Recognition of a Dehalococcoidia oxidoreductase domain by a helical minibinder

A tyrosine marked the site, projecting from a target helix and sharing a buried-looking hydrogen-bond partner, a binder glutamine, with a serine on a target strand. The target was a Gfo/Idh/MocA-like oxidoreductase N-terminal domain-containing protein from a Dehalococcoidia bacterium, and the binder had 74 residues. All structures and outcomes were computed, and none was measured in a laboratory.

Target sequence: MADEKLRVAIIGCGRMGQHYTEVYNTFENTEVVAIAEYNDDRRNVVGERFGVTALFKDAEEMYQQMEEVPDLAVVVLPGKFIKDAVIASAQAGVRGVSTDKPIGAKLSDVDEMIAACEESGTVFHGGNLQRSRADVQAAASCLRLGD

Starting binder: SAAERLRPELKRFIEREAREKGQDPEFVLSFVEAVGIQQLMAAGLKRGESPEAIRALISEFQKIFDELRAEFEQ

The predicted pose of the binder on its target:
Amino acid sequence: MADEKLRVAIIGCGRMGQHYTEVYNTFENTEVVAIAEYNDDRRNVVGERFGVTALFKDAEEMYQQMEEVPDLAVVVLPGKFIKDAVIASAQAGVRGVSTDKPIGAKLSDVDEMIAACEESGTVFHGGNLQRSRADVQAAASCLRLGD
Amino acid sequence: SAAERLRPELKRFIEREAREKGQDPEFVLSFVEAVGIQQLMAAGLKRGESPEAIRALISEFQKIFDELRAEFEQ
């Protein structure tokens, strides 16, 4: 039981999602059990490349069809699509959810994600702020206020 | 302390990976940090650790990377 591999789902499998998939398939203590990727061709290519057969177009389809939720969902989607995937993961009972980057969505989206994760008992981590810091500085030169 | 010994080893690893893969060290640093946090979180939850303990551990981990990031930005 203590030696079971961590079951990881990758939601969004573009360039960064493939980096996470490669890493988790390389570690002896983890495995990628599912990939969600909206683009049909890329979904098939990454499934073949990484040997993942549980392939889905998005998080909703994934959690509707999976028999067991993953231990960890890594959300690697463009900012406006992050909220729905995080909330879907929390509502499905995934206990750990992480995003690749600081949440660049609206603050109301961040509040919604946090609230959903708190309600479900999901531990959520929204990445670091490196790119958001650069975006904030660019915006501050125009608006005097960052976010 | 263990954090003081770990930080130089992480810096050398990140520099080596960035050089070998032709990637920006800041990108490699951020990716290593993200993977580390994800593993700490998921492994802790699987072993039954409380969410509060996990968040505290993540916070300590992030402090190491904040220091590393400052070193690379010079």
């Amino acid at each position: 039981m203590a030696d079971e591999k961590l079951r990881v789902a990758i939601i969004g499998c573009g360039r960064m999602g493939q980096h996470y998939t490669e890493v988790y398939n390389t570690f002896e203590n983890t495995e990628v059990v599912a990939i969600a990727e909206y683009n049909d061709d890329r979904r098939n290519v990454v499934g073949e490349r990484f040997g993942v057969t549980a392939l889905f177009k998005d998080a909703e389809e994934m959690y509707q069809q999976m028999e067991e939720v993953p231990d960890l969902a890594v959300v690697v989607l463009p900012g406006k699509f992050i909220k729905d995937a995080v909330i879907a993961s929390a509502q499905a009972g995934v206990r750990g959810v992480s995003t690749d980057k600081p949440i660049g969505a609206k603050l109301s989206d961040v509040d919604e994600m946090i609230a959903a994760c708190e309600e479900s008992g999901t531990v959520f981590h929204g990445g670091n702020l490196q790119r958001s810091r650069a975006d904030v500085q660019a915006a501050a030169s125009c608006l005097r206020l960052g976010d | 302390s263990a954090a003081e010994r770990l930080r130089p080893e992480l810096k050398r690893f990140i520099e080596r990976e960035a050089r070998e893969k032709g990637q920006d060290p800041e990108f490699v640093l951020s990716f290593v940090e993200a993977v580390g946090i994800q593993q700490l979180m998921a492994a802790g939850l699987k072993r039954g650790e409380s969410p509060e303990a996990i968040r505290a551990l993540i916070s300590e981990f992030q402090k190491i990377f904040d220091e590393l990031r400052a070193e690379f930005e010079q």

The tyrosine was target Y24, the serine target S98 and the glutamine binder Q38. The binder's second helix, which carried Q38, made most of the starting contacts. Below, target residues are labelled as such, and all others belong to the binder.

1. Following L45F, R55Q and Q62E, the binder was predicted to bind more weakly than the starting design. On the second helix, F45 added contacts with target L6, L72 and G96, but lost the leucine's backbone hydrogen bond to target R95, while M41 left target V97. On the third helix, Q55 bonded to the backbone of target F124, and E62 to target H125. These gains did not add up to a better interface.

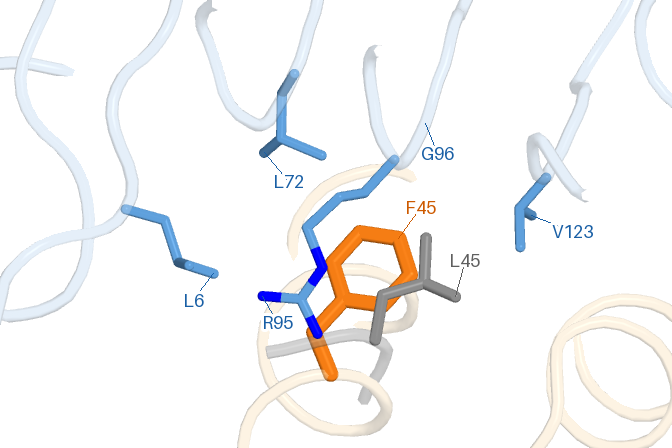
L45F is shown with target L6, L72, R95, G96 and V123, with the old side chain gray, the new one orange and target residues blue. Each close-up shows one of several predicted models, with close polar atoms joined by dashes; a bond that most other predictions lack is treated as absent in the text.

2. When E26F and L45F were introduced, the modelled complex was weaker. Position 26 had no lasting contact in either form. F45 kept the bond to target R95 this time, yet M41 lost target G96 and V97, suggesting that the ring competed with its neighbour one turn away.

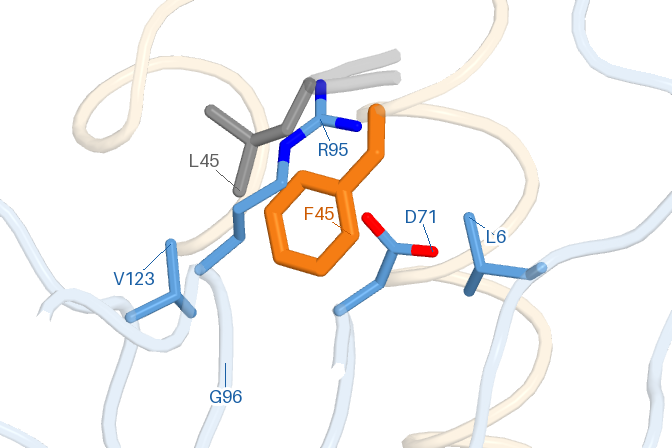
L45F is shown with target L6, D71, R95, G96 and V123.

3. For the A42L, R55Q and Q62E variant, the predicted verdict was an improved binder. L42 met target L6 and L72 as alanine had, but with more hydrophobic surface. Q55 bonded to the target F124 backbone, and E62 both bonded to target H125 and formed a salt bridge with target R131. As the binder shifted, I54 and I58 settled against target V123 and H125. The contrast with trial 1 favored L42 with L45 over A42 with F45, without isolating any mutation. All three were carried forward as the running best.

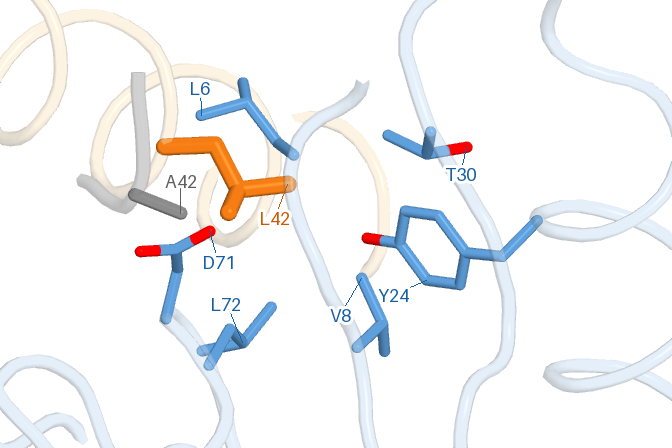
A42L is shown with target L6, V8, Y24, T30, D71 and L72.

4. With F31H, K46F and I54L, the complex seemed far more loosely bound in the model. No reliable placement emerged, so only the old contacts offered clues. F31 had covered target M16, H19, Y20 and V23, a largely nonpolar patch that histidine probably suited less well. K46 had paired with target D3, which phenylalanine could not do, and I54 had rested on target V123.

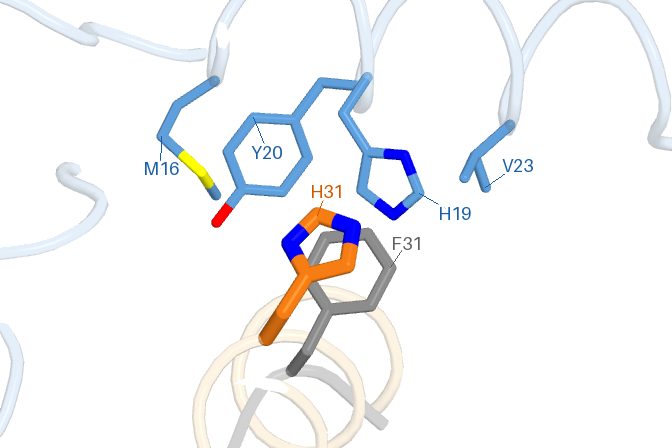
F31H is shown with target M16, H19, Y20 and V23.

5. Following Q39I and L42Y, predicted binding was much weaker. I39 still touched target F27, but Y42 kept only target L6 and gave up target L72. F31, V35 and Q38 also lost contacts, as though the tyrosine were too large and had displaced the helix.

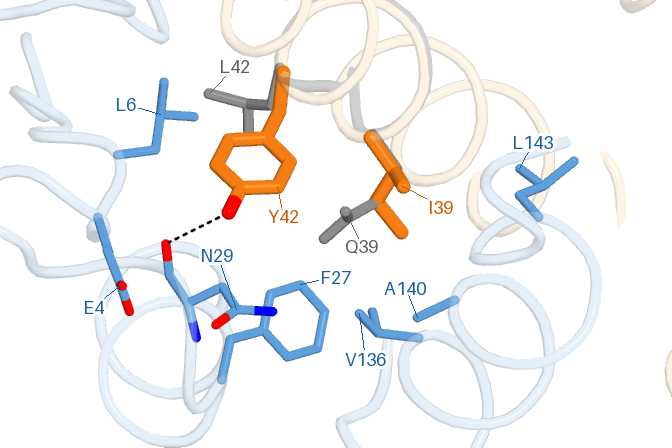
L42Y and Q39I are shown, with the old binder laid onto the new pose, near target E4, L6, F27 and N29.

6. When S30N and L45I were introduced, the computed complex was tighter. Position 30 stayed clear of the target, and I45 lay against target R95 as leucine had, so neither residue's own contacts explained the gain. A shift in the binder did bring M41 onto target S98 and P51 onto target G121. Both mutations joined the running best.

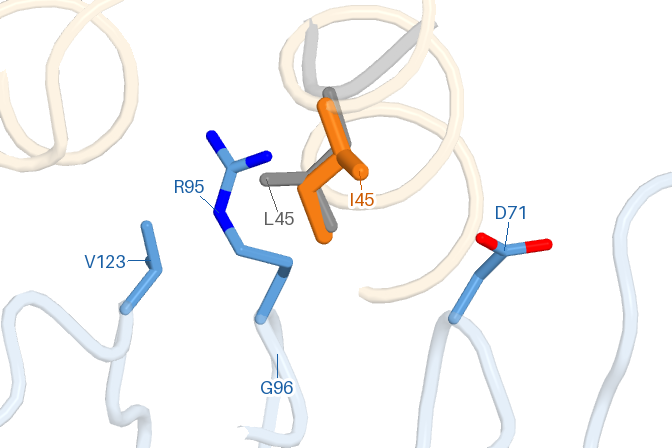
L45I is shown with target D71, R95, G96 and V123.

7. The F27Y, A34G and I45F variant was predicted to be an impaired binder. Y27 stayed on target M16, but G34, lacking alanine's methyl group, only grazed target Y20. F45 spread onto target D71, G96 and V123, while M41 lost target L72, V97 and S98.

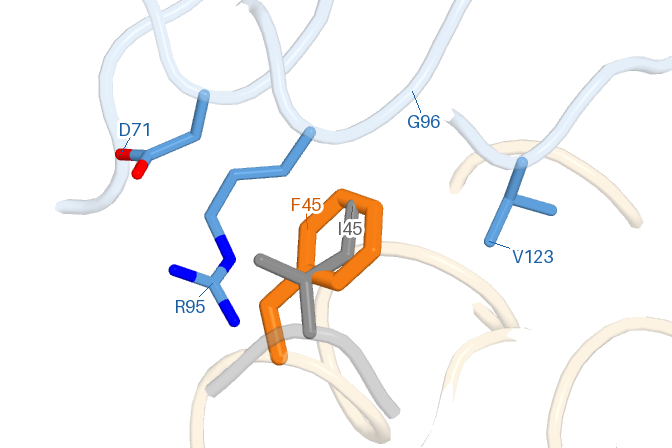
I45F is shown with target D71, R95, G96 and V123.

8. With E33I, A34G and E62R, the modelled complex seemed more loosely bound. Position 33 remained peripheral, and G34 lost target Y20. R62 kept neither the hydrogen bond to target H125 nor the salt bridge, and a positive charge was presumably ill suited to the neighbourhood of target R131.

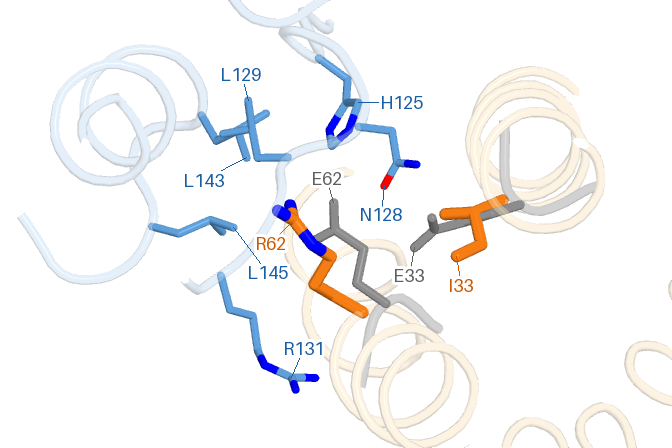
E62R and E33I are shown with target H125, N128, L129 and R131.

9. Following A34G and I45F, the binder was expected to bind more weakly. G34 and F45 behaved much as in trial 7, and M41 lost the same partners, so that deficit had not required F27Y. Glycine may also have made the helix less stable.

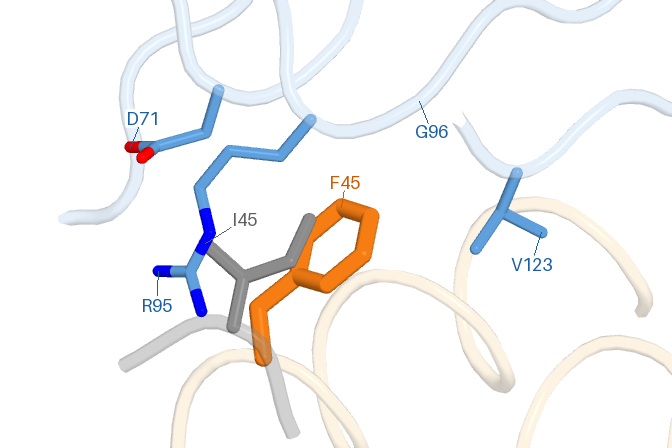
I45F is shown with target D71, R95, G96 and V123.

10. When F27Y and I58V were introduced, the predicted complex was weaker. Y27 now only brushed target M16, and the shorter V58 scarcely reached target H125, where isoleucine had rested. M41 and P51 lost contacts as well. Two conservative mutations had apparently loosened both contacting helices.

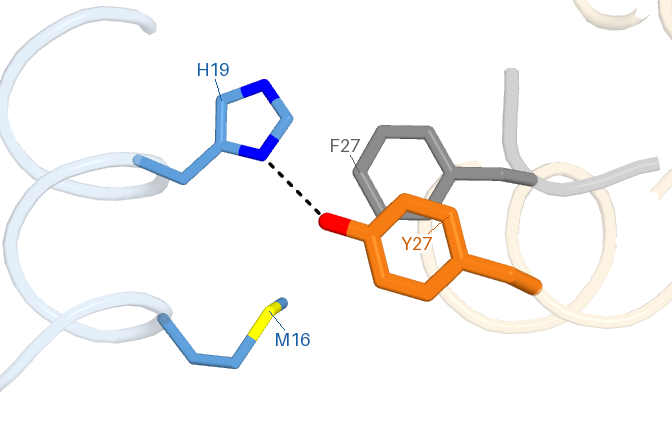
F27Y is shown with target M16 and H19.

11. For I37V, I45F and I58V, the computed verdict was an impaired binder. V37 retained target H125, but V58 lost it. F45 again widened its own footprint while that of M41 shrank. In every variant bearing F45, M41 had parted from target V97.

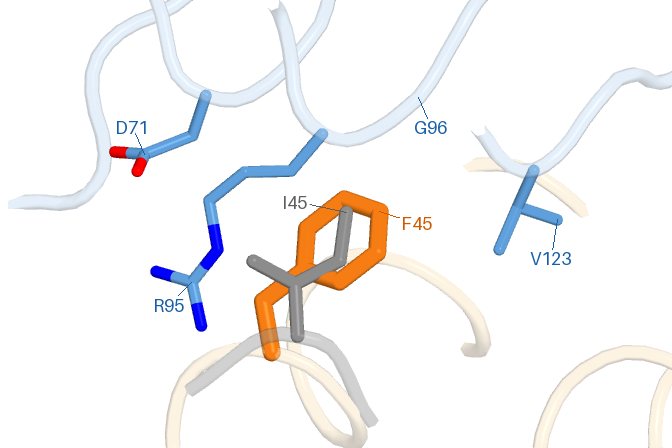
I45F is shown with target D71, R95, G96 and V123.

12. With E33R, E62M and R69D, the complex seemed looser in the prediction. R33 and M62 both lay against target L129, and D69 removed a positive charge from near target R131. Neither benefit appeared to repay the loss of the hydrogen bond and salt bridge made by E62.

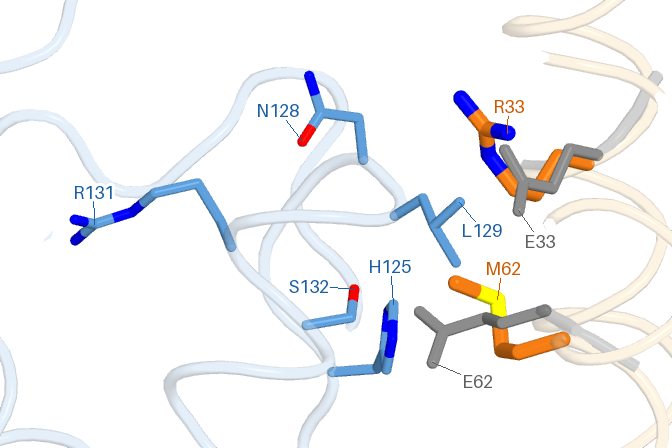
E62M and E33R are shown with target H125, N128, L129, R131 and S132.

13. Following L42I and E62Q, modelled binding was far weaker. I42 added target Y24 and T30 to the leucine's partners, but M41 slipped from target L72 and S98. The neutral Q62 had no salt bridge and hardly touched target H125. Either the altered branching or the missing charge could have been responsible.

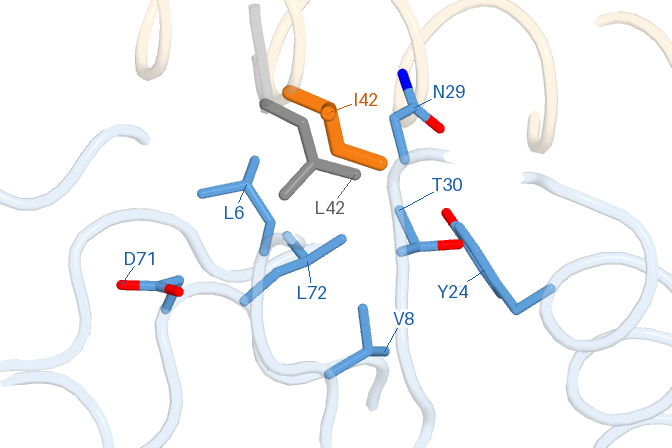
L42I is shown with target L6, V8, Y24, T30, D71 and L72.

14. When M41L and E62P were introduced, the computed complex was weaker. L41 kept target L72, G96 and V123 but missed target V97 and S98, probably for want of methionine's reach. P62 gave up both polar interactions of the glutamate and may have distorted the third helix.

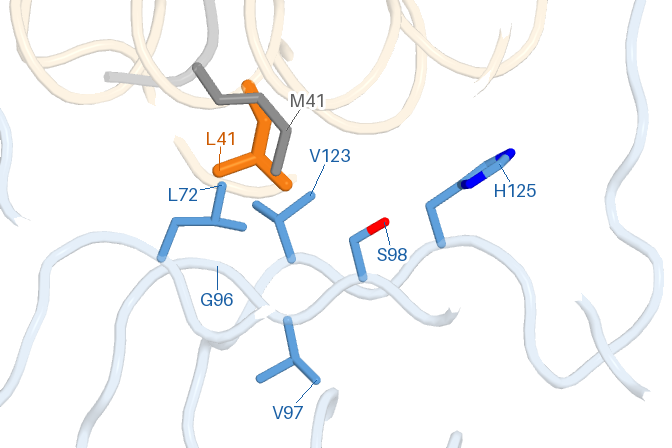
M41L is shown with target L72, G96, V97, S98, V123 and H125.

15. The Q38W and L42Y variant was predicted to be severely impaired, and the model could not place it with confidence. Q38 had fitted among target Y20, L72 and V74 while bonding to target Y24 and S98. Tryptophan was unlikely to reproduce that fit, although Y42 had already accompanied a large loss in trial 5.

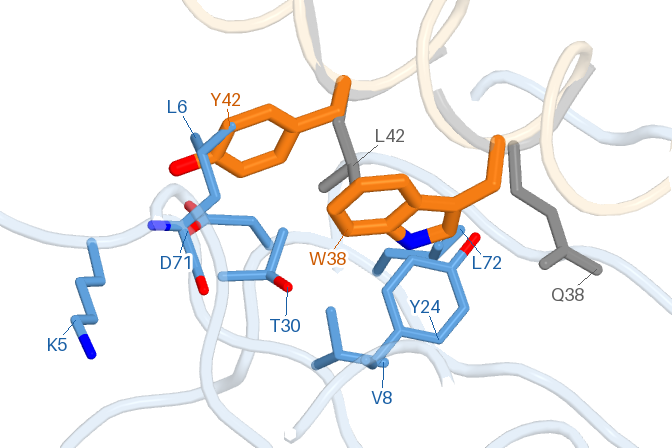
Q38W and L42Y are shown, laid onto the earlier design's pose, near target L6, V8, Y24, T30 and L72.

16. With E33K, V35E and R69L, the modelled complex seemed much more loosely bound. K33 made no stable contact, and L69 touched target R131. E35 gained a hydrogen bond to target H19 but abandoned target Y20 and F27, while F31 and A34 also lost contacts. A carboxylate on this hydrophobic face was the likeliest cause.

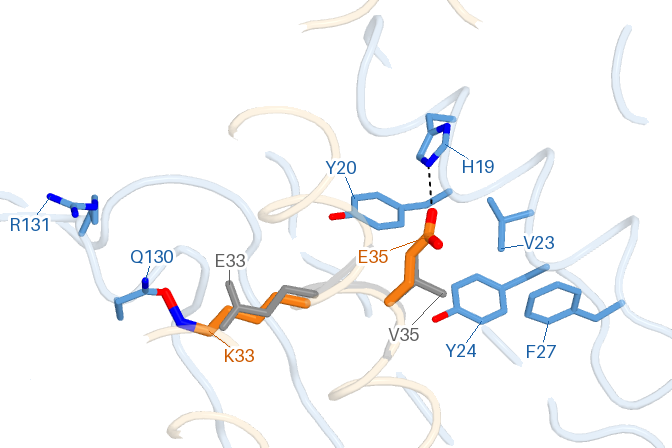
V35E and E33K are shown with target H19, Y20, V23, Y24, F27 and R131.

17. Following F27M, I54F and E62Q, predicted binding was far weaker. M27 lost target M16, and the bulkier F54 stayed on target V123 while P51 left target G121. Q62 kept the hydrogen bond to target H125 but could not form the salt bridge. Every replacement of E62 had accompanied a decline, though none was made alone.

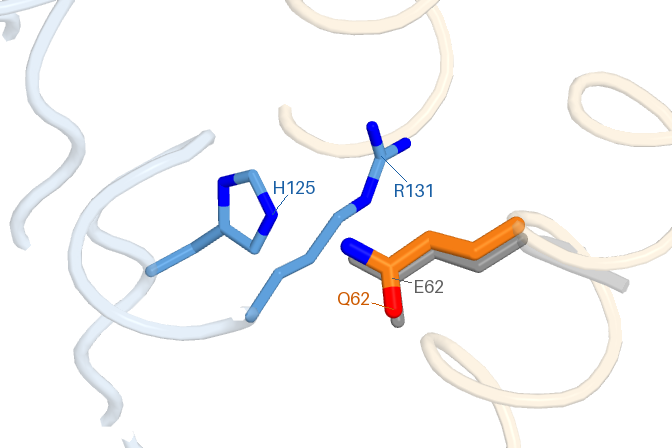
E62Q is shown with target H125 and R131.

The overall best was the design from trial 6, carrying S30N, A42L, L45I, R55Q and Q62E. It was predicted, with a confidently modelled interface, to bind more strongly than the starting design.

Final binder: SAAERLRPELKRFIEREAREKGQDPEFVLNFVEAVGIQQLMLAGIKRGESPEAIQALISEFEKIFDELRAEFEQ

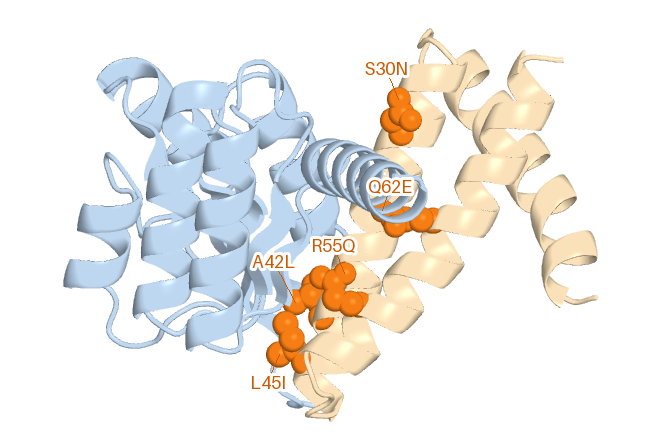
The whole final complex is shown with the target pale blue, the binder pale orange and the side chains that differ from the start as orange spheres.

The predictions favored a closely fitted hydrophobic second helix with a polar anchor, although mutations always came in groups and single preferences remained inferences. Phenylalanines at 27 and 31, alanine at 34 and valine at 35 covered the target's helical face from M16 to F27. Glutamine at 38 satisfied target Y24 and S98, methionine at 41 spanned target G96 to S98, leucine at 42 met target L6 and L72, and isoleucine at 45 lay against target R95. On the third helix, the favored design had isoleucines at 54 and 58 against target V123 and H125, glutamine at 55 for the target F124 backbone, and glutamate at 62 for target H125 and R131. The predictions disfavored aromatic bulk at 38, 42 or 45, glycine at 34, charge at 35, a shorter side chain at 58 and loss of the acid at 62. Extra contacts at one position did not pay when its neighbours lost theirs.